# A nanobody against a rhodanese domain-containing protein

The starting design was a nanobody modelled against a rhodanese domain-containing protein from Cytophagia. All structures and binding changes here are a computational model's predictions, not observations.

Target: MQKNTFTDISLSEMQQLRSNTDTVVVDVRESWEFEEFNEGGINIPLADIRQKRDLLDPFQTIIVICTNGVRSKVAAMDYCRVPEWADKKILHVKGGIIESV

Starting nanobody: QVQLVESGGGLVQAGGSLRLSCAASGSLASFDGVGWYRQAPGKQRDFLAVIFSDGTTNYADSVKGRFTISRDNAKNTAYLQMNSLKVEDTAVYYCAAYNRSSSGDVYWGQGTQVTVSS

Structure prediction before any mutation:
Amino acid sequence: MQKNTFTDISLSEMQQLRSNTDTVVVDVRESWEFEEFNEGGINIPLADIRQKRDLLDPFQTIIVICTNGVRSKVAAMDYCRVPEWADKKILHVKGGIIESV
Amino acid sequence: QVQLVESGGGLVQAGGSLRLSCAASGSLASFDGVGWYRQAPGKQRDFLAVIFSDGTTNYADSVKGRFTISRDNAKNTAYLQMNSLKVEDTAVYYCAAYNRSSSGDVYWGQGTQVTVSS
Repeated sequence: MQKNTFTDISLSEMQQLRSNTDTVVVDVRESWEFEEFNEGGINIPLADIRQKRDLLDPFQTIIVICTNGVRSKVAAMDYCRVPEWADKKILHVKGGIIESV
Repeated sequence: QVQLVESGGGLVQAGGSLRLSCAASGSLASFDGVGWYRQAPGKQRDFLAVIFSDGTTNYADSVKGRFTISRDNAKNTAYLQMNSLKVEDTAVYYCAAYNRSSSGDVYWGQGTQVTVSS
């Protein structure tokens, strides 16, 4: 079994978990989408996630979100493949900002 | 804008200890976390340790048990105590300050060289 799998969570669960200091929210939408509206966190467009891993290294829990869960699922899968991050929790907001319950 | 300046690097024999300091020109308490990275020649920058504003710490597996991060808010300084040093620890060590929101930039120091000889 792979140790590096992500877990789907709700937008509500994200809002509760993010209060932990070792937890970070990453919005993988384009910068113009984030500027228009967002649910907070750090904006790292999907194309940039590999070159900006330094922003996320210190956190034990990484929550990934986008508009509807499609781009963020790709990011979550990529983060799960980082060998140095084997002990991190990778969480994915299923349905993103718009399609979450 | 915060500026970070590392000090305490130098030459040390394997098995020895060094303490690195990271002095900030602005308030370190305004950041969500302060941490340490290192970069050996020809390698990518490696995360080592972080201390968050509530005192919570995380360490990379490679240094866990040997390195200790701490901070002194009164002196606006973070520290990395490095014990049981190995030749493989030879690198430029960087201090970094983080925030978890908005632009998400990491503010980097200029680095201090640590060389561990056998």

Residues are numbered sequentially along each chain, not by an antibody scheme.

The nanobody gathered Phe47, Val50, Phe52 and Tyr98 around the target's Pro58, while its Tyr37 hydrogen-bonded to the backbone of target Asp54. In the third binding loop, CDR3, Arg100 bonded to the backbone of the target's Arg18, Asn20 and Thr23 and lay against Val24 and Phe59. Further along that loop, Ser102 made a backbone hydrogen bond with target Gly41, and Val106 rested on target Leu55.

Substitutions below are always in the nanobody, and each step was compared with the best design so far.

## CDR3 and its neighbors

Let's talk about step 1: leucine in place of Val50, aspartate in place of Ser102 and methionine in place of Gly104. It greatly hurt predicted binding. Val50 had touched the target's Pro58, and Ser102 had bonded to its Gly41. Larger side chains may have crowded the interface, but no reliable pose emerged to show this.

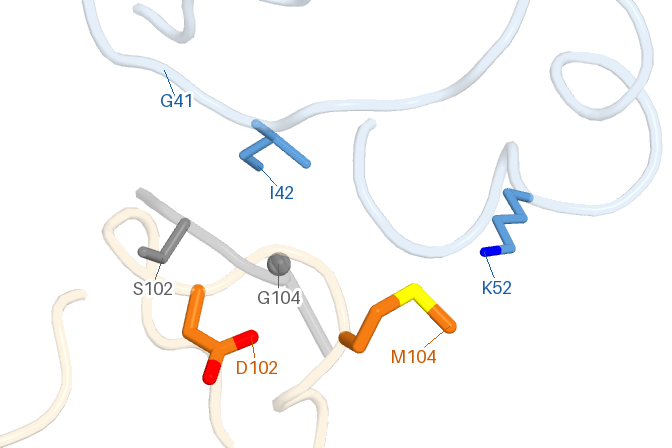
Met104 and Asp102 overlaid on the earlier pose near target Gly41, Ile42 and Lys52, with old side chains gray, new ones orange and target residues blue. These views use one predicted model apiece and draw its polar contacts as dashes; the description keeps to bonds found in a majority of the models.

Predicted binding under step 2, with serine in place of Asn99, leucine in place of Arg100 and serine in place of Val106, was severely impaired. The model could not place this variant with confidence. Leucine cannot offer arginine's side-chain hydrogen bonds, and serine is a poor partner for the target's nonpolar Leu55, so either change could have contributed.

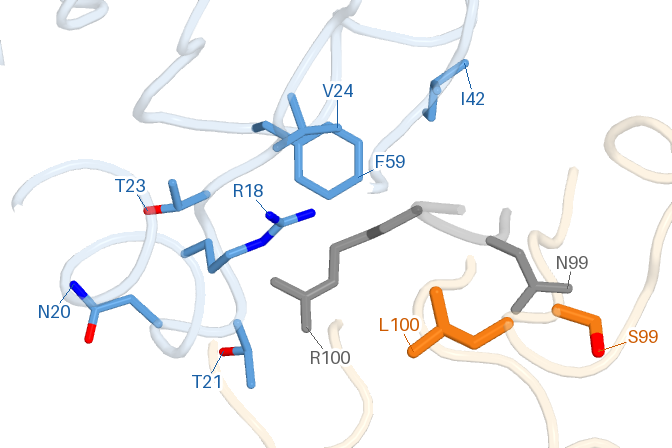
Leu100 and Ser99 overlaid on the earlier pose, with target Arg18, Asn20, Thr23, Ile42 and Phe59.

The step 3 variant, with glycine in place of Ser102 and leucine in place of Val106, was predicted to bind more strongly and became the best design so far. Gly102 kept the backbone bond to target Gly41 and added one to Asn43, perhaps because glycine can adopt backbone angles that other residues resist. The longer Leu106 reached target Asp54 as well as Leu55.

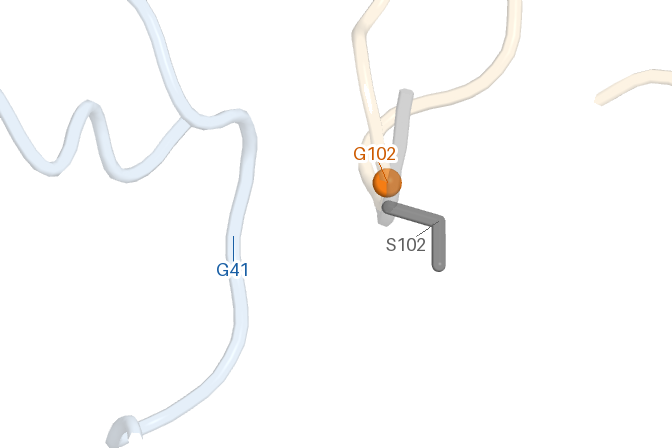
Glycine in place of Ser102, beside target Gly41.

Predicted affinity for step 4, with lysine in place of Asn58, proline in place of Arg100 and aspartate in place of Gly102, fell sharply. All had been hydrogen-bonding positions, with Asn58 engaging the target's Pro58 backbone and Gln60. No dependable pose was found, though proline's rigidity and the loss of glycine may have distorted CDR3.

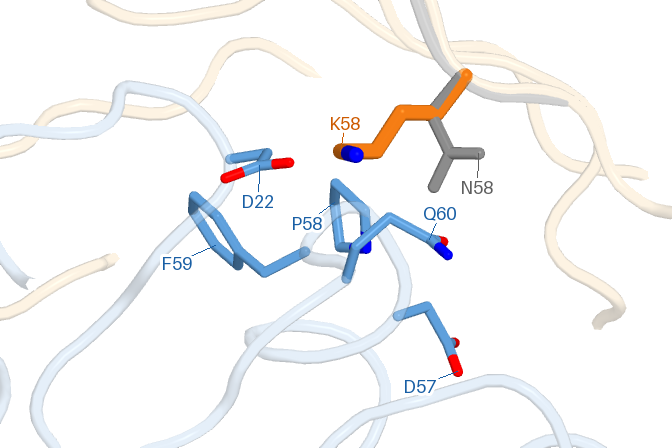
Lysine in place of Asn58, overlaid on the earlier pose near target Asp57, Pro58 and Gln60.

Once step 5 introduced serine in place of Gly102, alanine in place of Gly104 and valine in place of Leu106, the nanobody became a weaker predicted binder. Ser102 touched target Phe34 but lost the Asn43 bond, Val106 no longer reached Asp54, and Ala104 found no lasting partner. This essentially undid step 3.

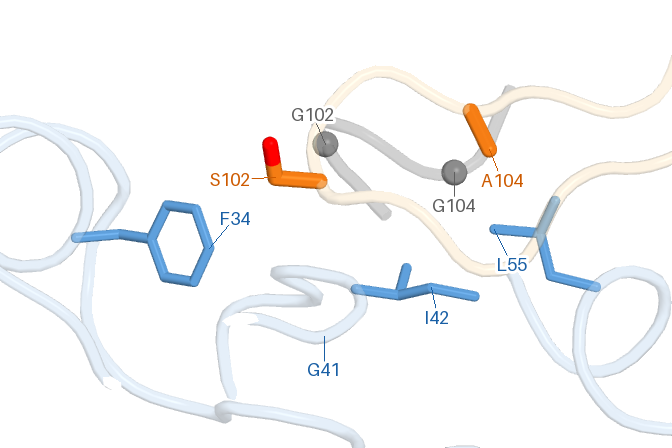
Ser102 and Ala104, with target Phe34, Gly41, Ile42 and Leu55.

Step 6 put leucine in place of Phe52, glycine in place of Arg100 and threonine in place of Leu106. It badly hurt predicted binding. Phe52 had covered the target's Asp22, Pro58 and Phe59. Every substitution shrank a contacting side chain, a plausible cause, although the pose was too uncertain to interpret.

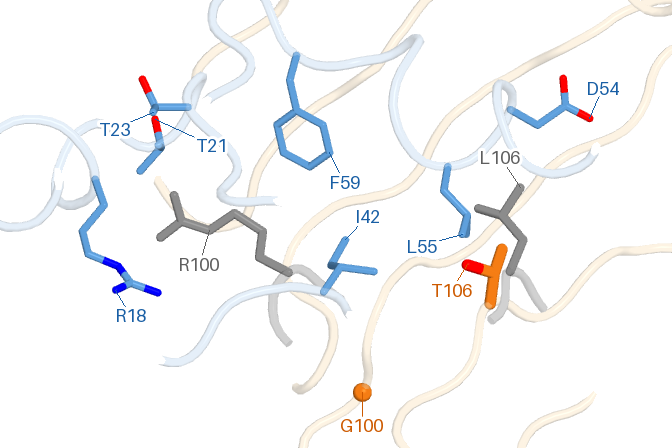
Gly100 and Thr106 overlaid on the earlier pose, with target Arg18, Thr23, Asp54, Leu55 and Phe59.

Modelled binding under step 7, with isoleucine in place of Thr56, proline in place of Arg100 and aspartate in place of Gly102, was much impaired. Position 56 still only grazed target Thr21. Pro100 held none of the arginine's contacts, and Asp102 lost the backbone bonds to target Gly41 and Asn43, suggesting that CDR3 had lost its grip.

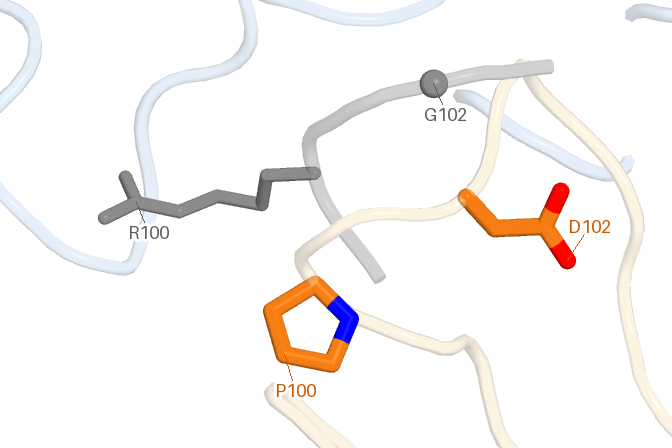
Pro100 and Asp102, with the old nanobody overlaid on the new pose and no target residue near enough to draw.

The step 8 variant, with glutamine in place of Asn99, aspartate in place of Gly102 and glycine in place of Leu106, was expected to bind far less strongly. The nanobody shifted, and Gln99 merely brushed target Gln51. Neither Asp102 nor Gly106 kept a stable contact, so the backbone pairing and the packing on target Leu55 disappeared together.

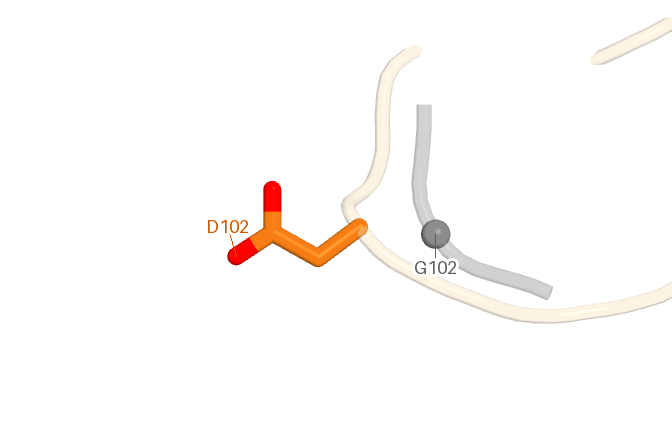
Aspartate in place of Gly102, with the old nanobody overlaid on the new pose and no target residue within drawing range.

## The Pro58 loop and the Ile42 strand

Predicted affinity for step 9, with arginine in place of Asn58, asparagine in place of Ser103 and glutamate in place of Asp105, went up. This became the best design so far. Arg58 kept the bonds to the target's Pro58 and Gln60, added one to the Asp57 backbone and lay along Pro58 and Phe59. Positions 103 and 105 stayed peripheral, so arginine's reach is the likeliest explanation, despite the nearby positive charge of target Lys88.

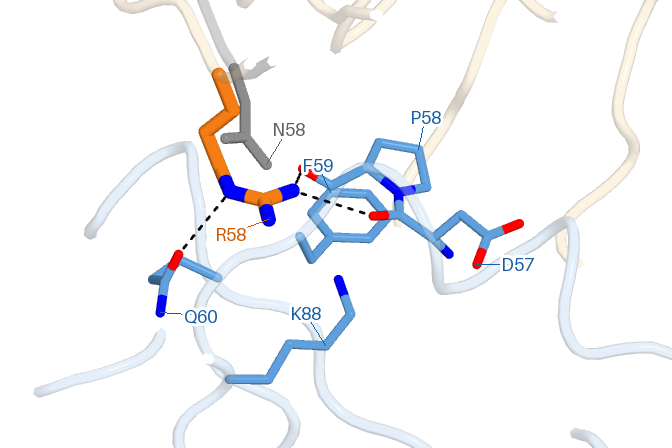
Arginine in place of Asn58, among target Asp57, Pro58, Phe59, Gln60 and Lys88.

Once step 10 introduced isoleucine in place of Gly33, serine in place of Gly104 and valine in place of Leu106, the nanobody became a tighter predicted binder, and all were carried forward. Ile33 gave CDR1 a nonpolar contact with target Phe59. Where glycine had hardly touched, Ser104 nestled against the target's Ile42, Ile44 and Lys52 and hydrogen-bonded to Lys52 and the Asn43 backbone. Its small hydroxyl side chain seemed well suited to this strand edge.

Val106 kept Leu55 but gave up target Asp54, which now formed a salt bridge with the nanobody's Arg45. Arg58 gained a salt bridge to target Asp22, while Phe52 let go of Thr21, Asp22 and Pro58. The gain may reflect this whole rearrangement.

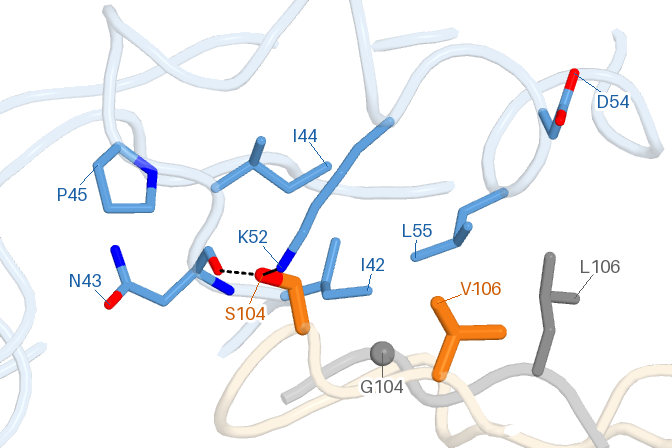
Ser104 and Val106, with target Ile42, Asn43, Ile44, Lys52 and Leu55.

## The CDR3 tip and the aromatic contacts

Consider step 11: isoleucine in place of Leu28, tyrosine in place of Ser101 and glutamate in place of Asn103. It hurt predicted binding. Position 28 remained off the interface, Tyr101 loosened serine's contact with target Gly41, and Glu103 sat near target Glu35, where like charges probably repelled.

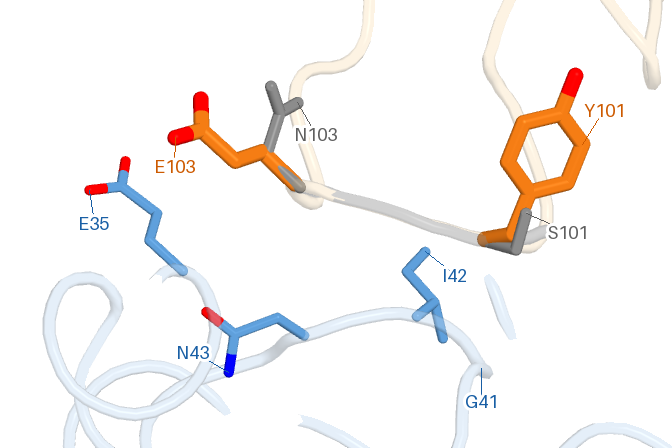
Tyr101 and Glu103, with target Glu35, Gly41, Ile42 and Asn43.

Computed binding under step 12, with aspartate in place of Ser101 and arginine in place of Gly102, was heavily impaired. Asp101 formed a salt bridge with target Arg18, but the pose moved and Arg102 lost glycine's backbone bonds. So did Arg100, which by now had been pairing with target Ile42, and Ser104 lost its pairing with Asn43. The new charge pair apparently could not compensate.

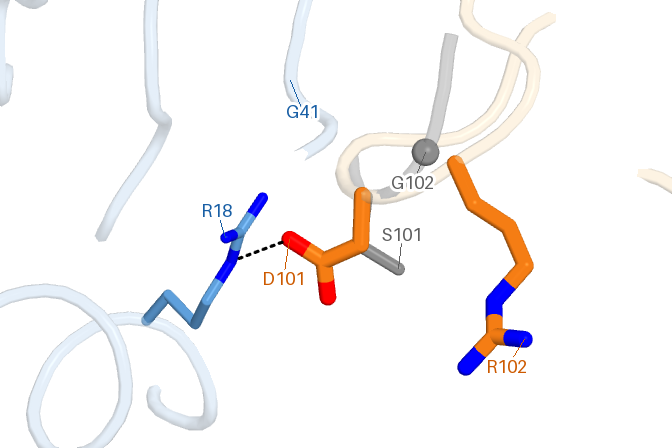
Asp101 and Arg102 near target Arg18 and Gly41, with the old nanobody overlaid on the new pose.

The step 13 variant, with methionine in place of Phe52, tyrosine in place of Arg100 and glutamate in place of Ser104, was predicted to bind much less strongly. Met52 and Tyr100 both retained target Phe59, but position 100's backbone bond moved from Ile42 to Gly41, and Gly102 lost its own. Glu104 scarcely reached target Lys52 despite their opposite charges, suggesting that serine's fit had mattered more than charge.

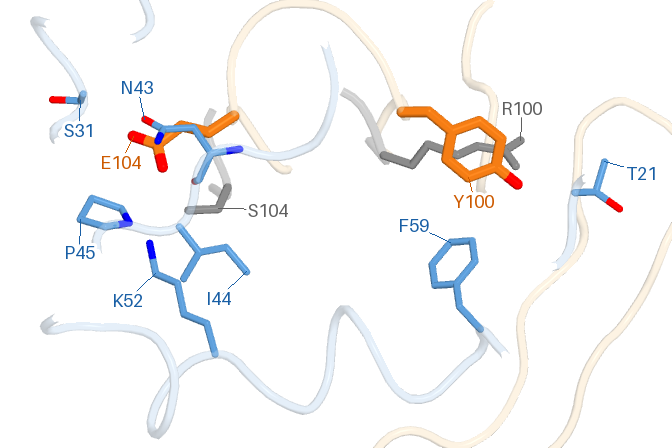
Tyr100 and Glu104, with target Asn43, Ile44, Lys52 and Phe59.

Predicted affinity for step 14, with isoleucine in place of Tyr98 and leucine in place of both Asn99 and Ser101, dropped steeply. Tyr98 had been packing against target Leu55 and bonding to its backbone, and Ile98 did neither. Leu99 made no lasting contact, and Leu101 left target Gly41 for Arg18. The nanobody shifted, also breaking Tyr37's bond to target Asp54.

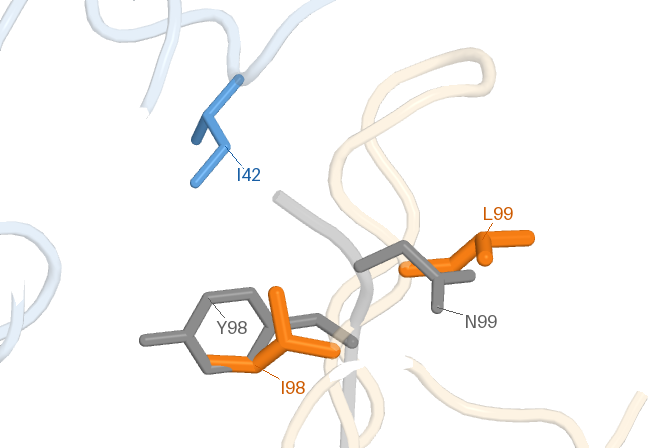
Ile98 and Leu99 near target Ile42, with the old nanobody overlaid on the new pose.

Once step 15 introduced glutamine in place of Gly102, tryptophan in place of Ser104 and tyrosine in place of Val106, the nanobody became a weaker predicted binder. In a shifted pose, Trp104 spread over the target's Val24, Gly41, Ile42 and Phe59, and Tyr106 kept Leu55. That packing apparently did not repay the lost hydrogen bonds at 102 and 104, or Arg58's lost salt bridge.

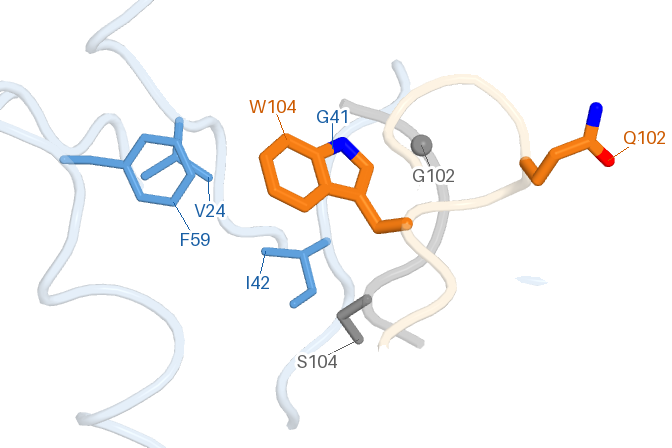
Trp104 and Gln102 with target Val24, Gly41, Ile42 and Phe59, the old nanobody overlaid on the new pose.

Step 16 put tryptophan in place of Val50 and methionine in place of Tyr98. It greatly hurt predicted binding. Trp50 met target Phe59 instead of Pro58, and Met98 touched Ile42 and Leu55 but lacked tyrosine's hydrogen bond. The pose moved and Ile33 lost Phe59, perhaps because tryptophan was too bulky for valine's space.

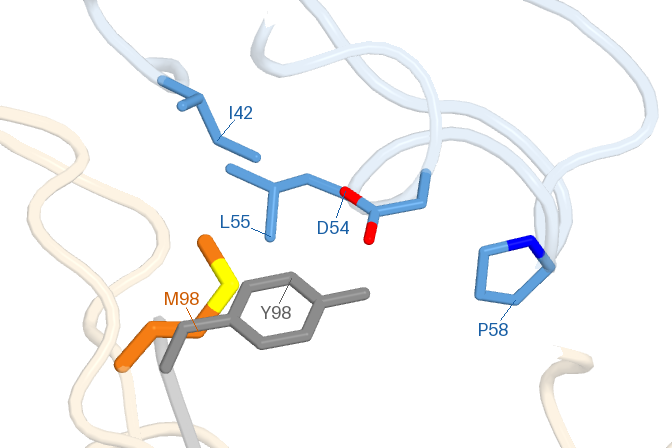
Methionine in place of Tyr98, with target Ile42, Asp54, Leu55 and Pro58.

## The whole interface

The best design overall came from step 10. It carried Ile33, Arg58, Gly102, Asn103, Ser104 and Glu105, with position 106 back at valine. It was predicted to bind far better than the start, and its interface was modelled with confidence.

Final nanobody: QVQLVESGGGLVQAGGSLRLSCAASGSLASFDIVGWYRQAPGKQRDFLAVIFSDGTTRYADSVKGRFTISRDNAKNTAYLQMNSLKVEDTAVYYCAAYNRSGNSEVYWGQGTQVTVSS

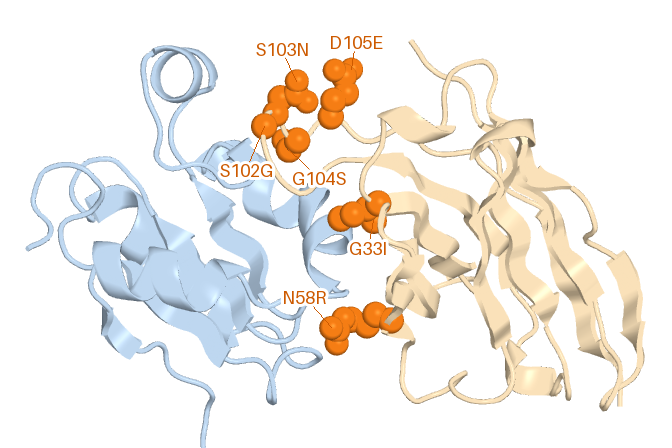
The final complex, with the target pale blue, the nanobody pale orange and side chains that differ from the start as orange spheres.

No substitution was tested alone, so individual roles remain inferences. The predictions favored a CDR3 that paired its backbone with the target's Gly41 to Asn43, using arginine at 100, glycine at 102 and small serines at 101 and 104.

Around the target's Leu55, Pro58 and Phe59, they favored nonpolar packing from Ile33, Phe47, Val50, Phe52 and Val106, with Tyr37 and Tyr98 adding hydrogen bonds to the target's backbone. The acidic target residues Asp22 and Asp54 suited the nanobody's Arg58 and Arg45, respectively.

The predictions argued against replacing Arg100 or Tyr98, enlarging Val50, putting bulky or charged residues at 101, 102 or 104, and placing an acidic side chain near the target's Glu35.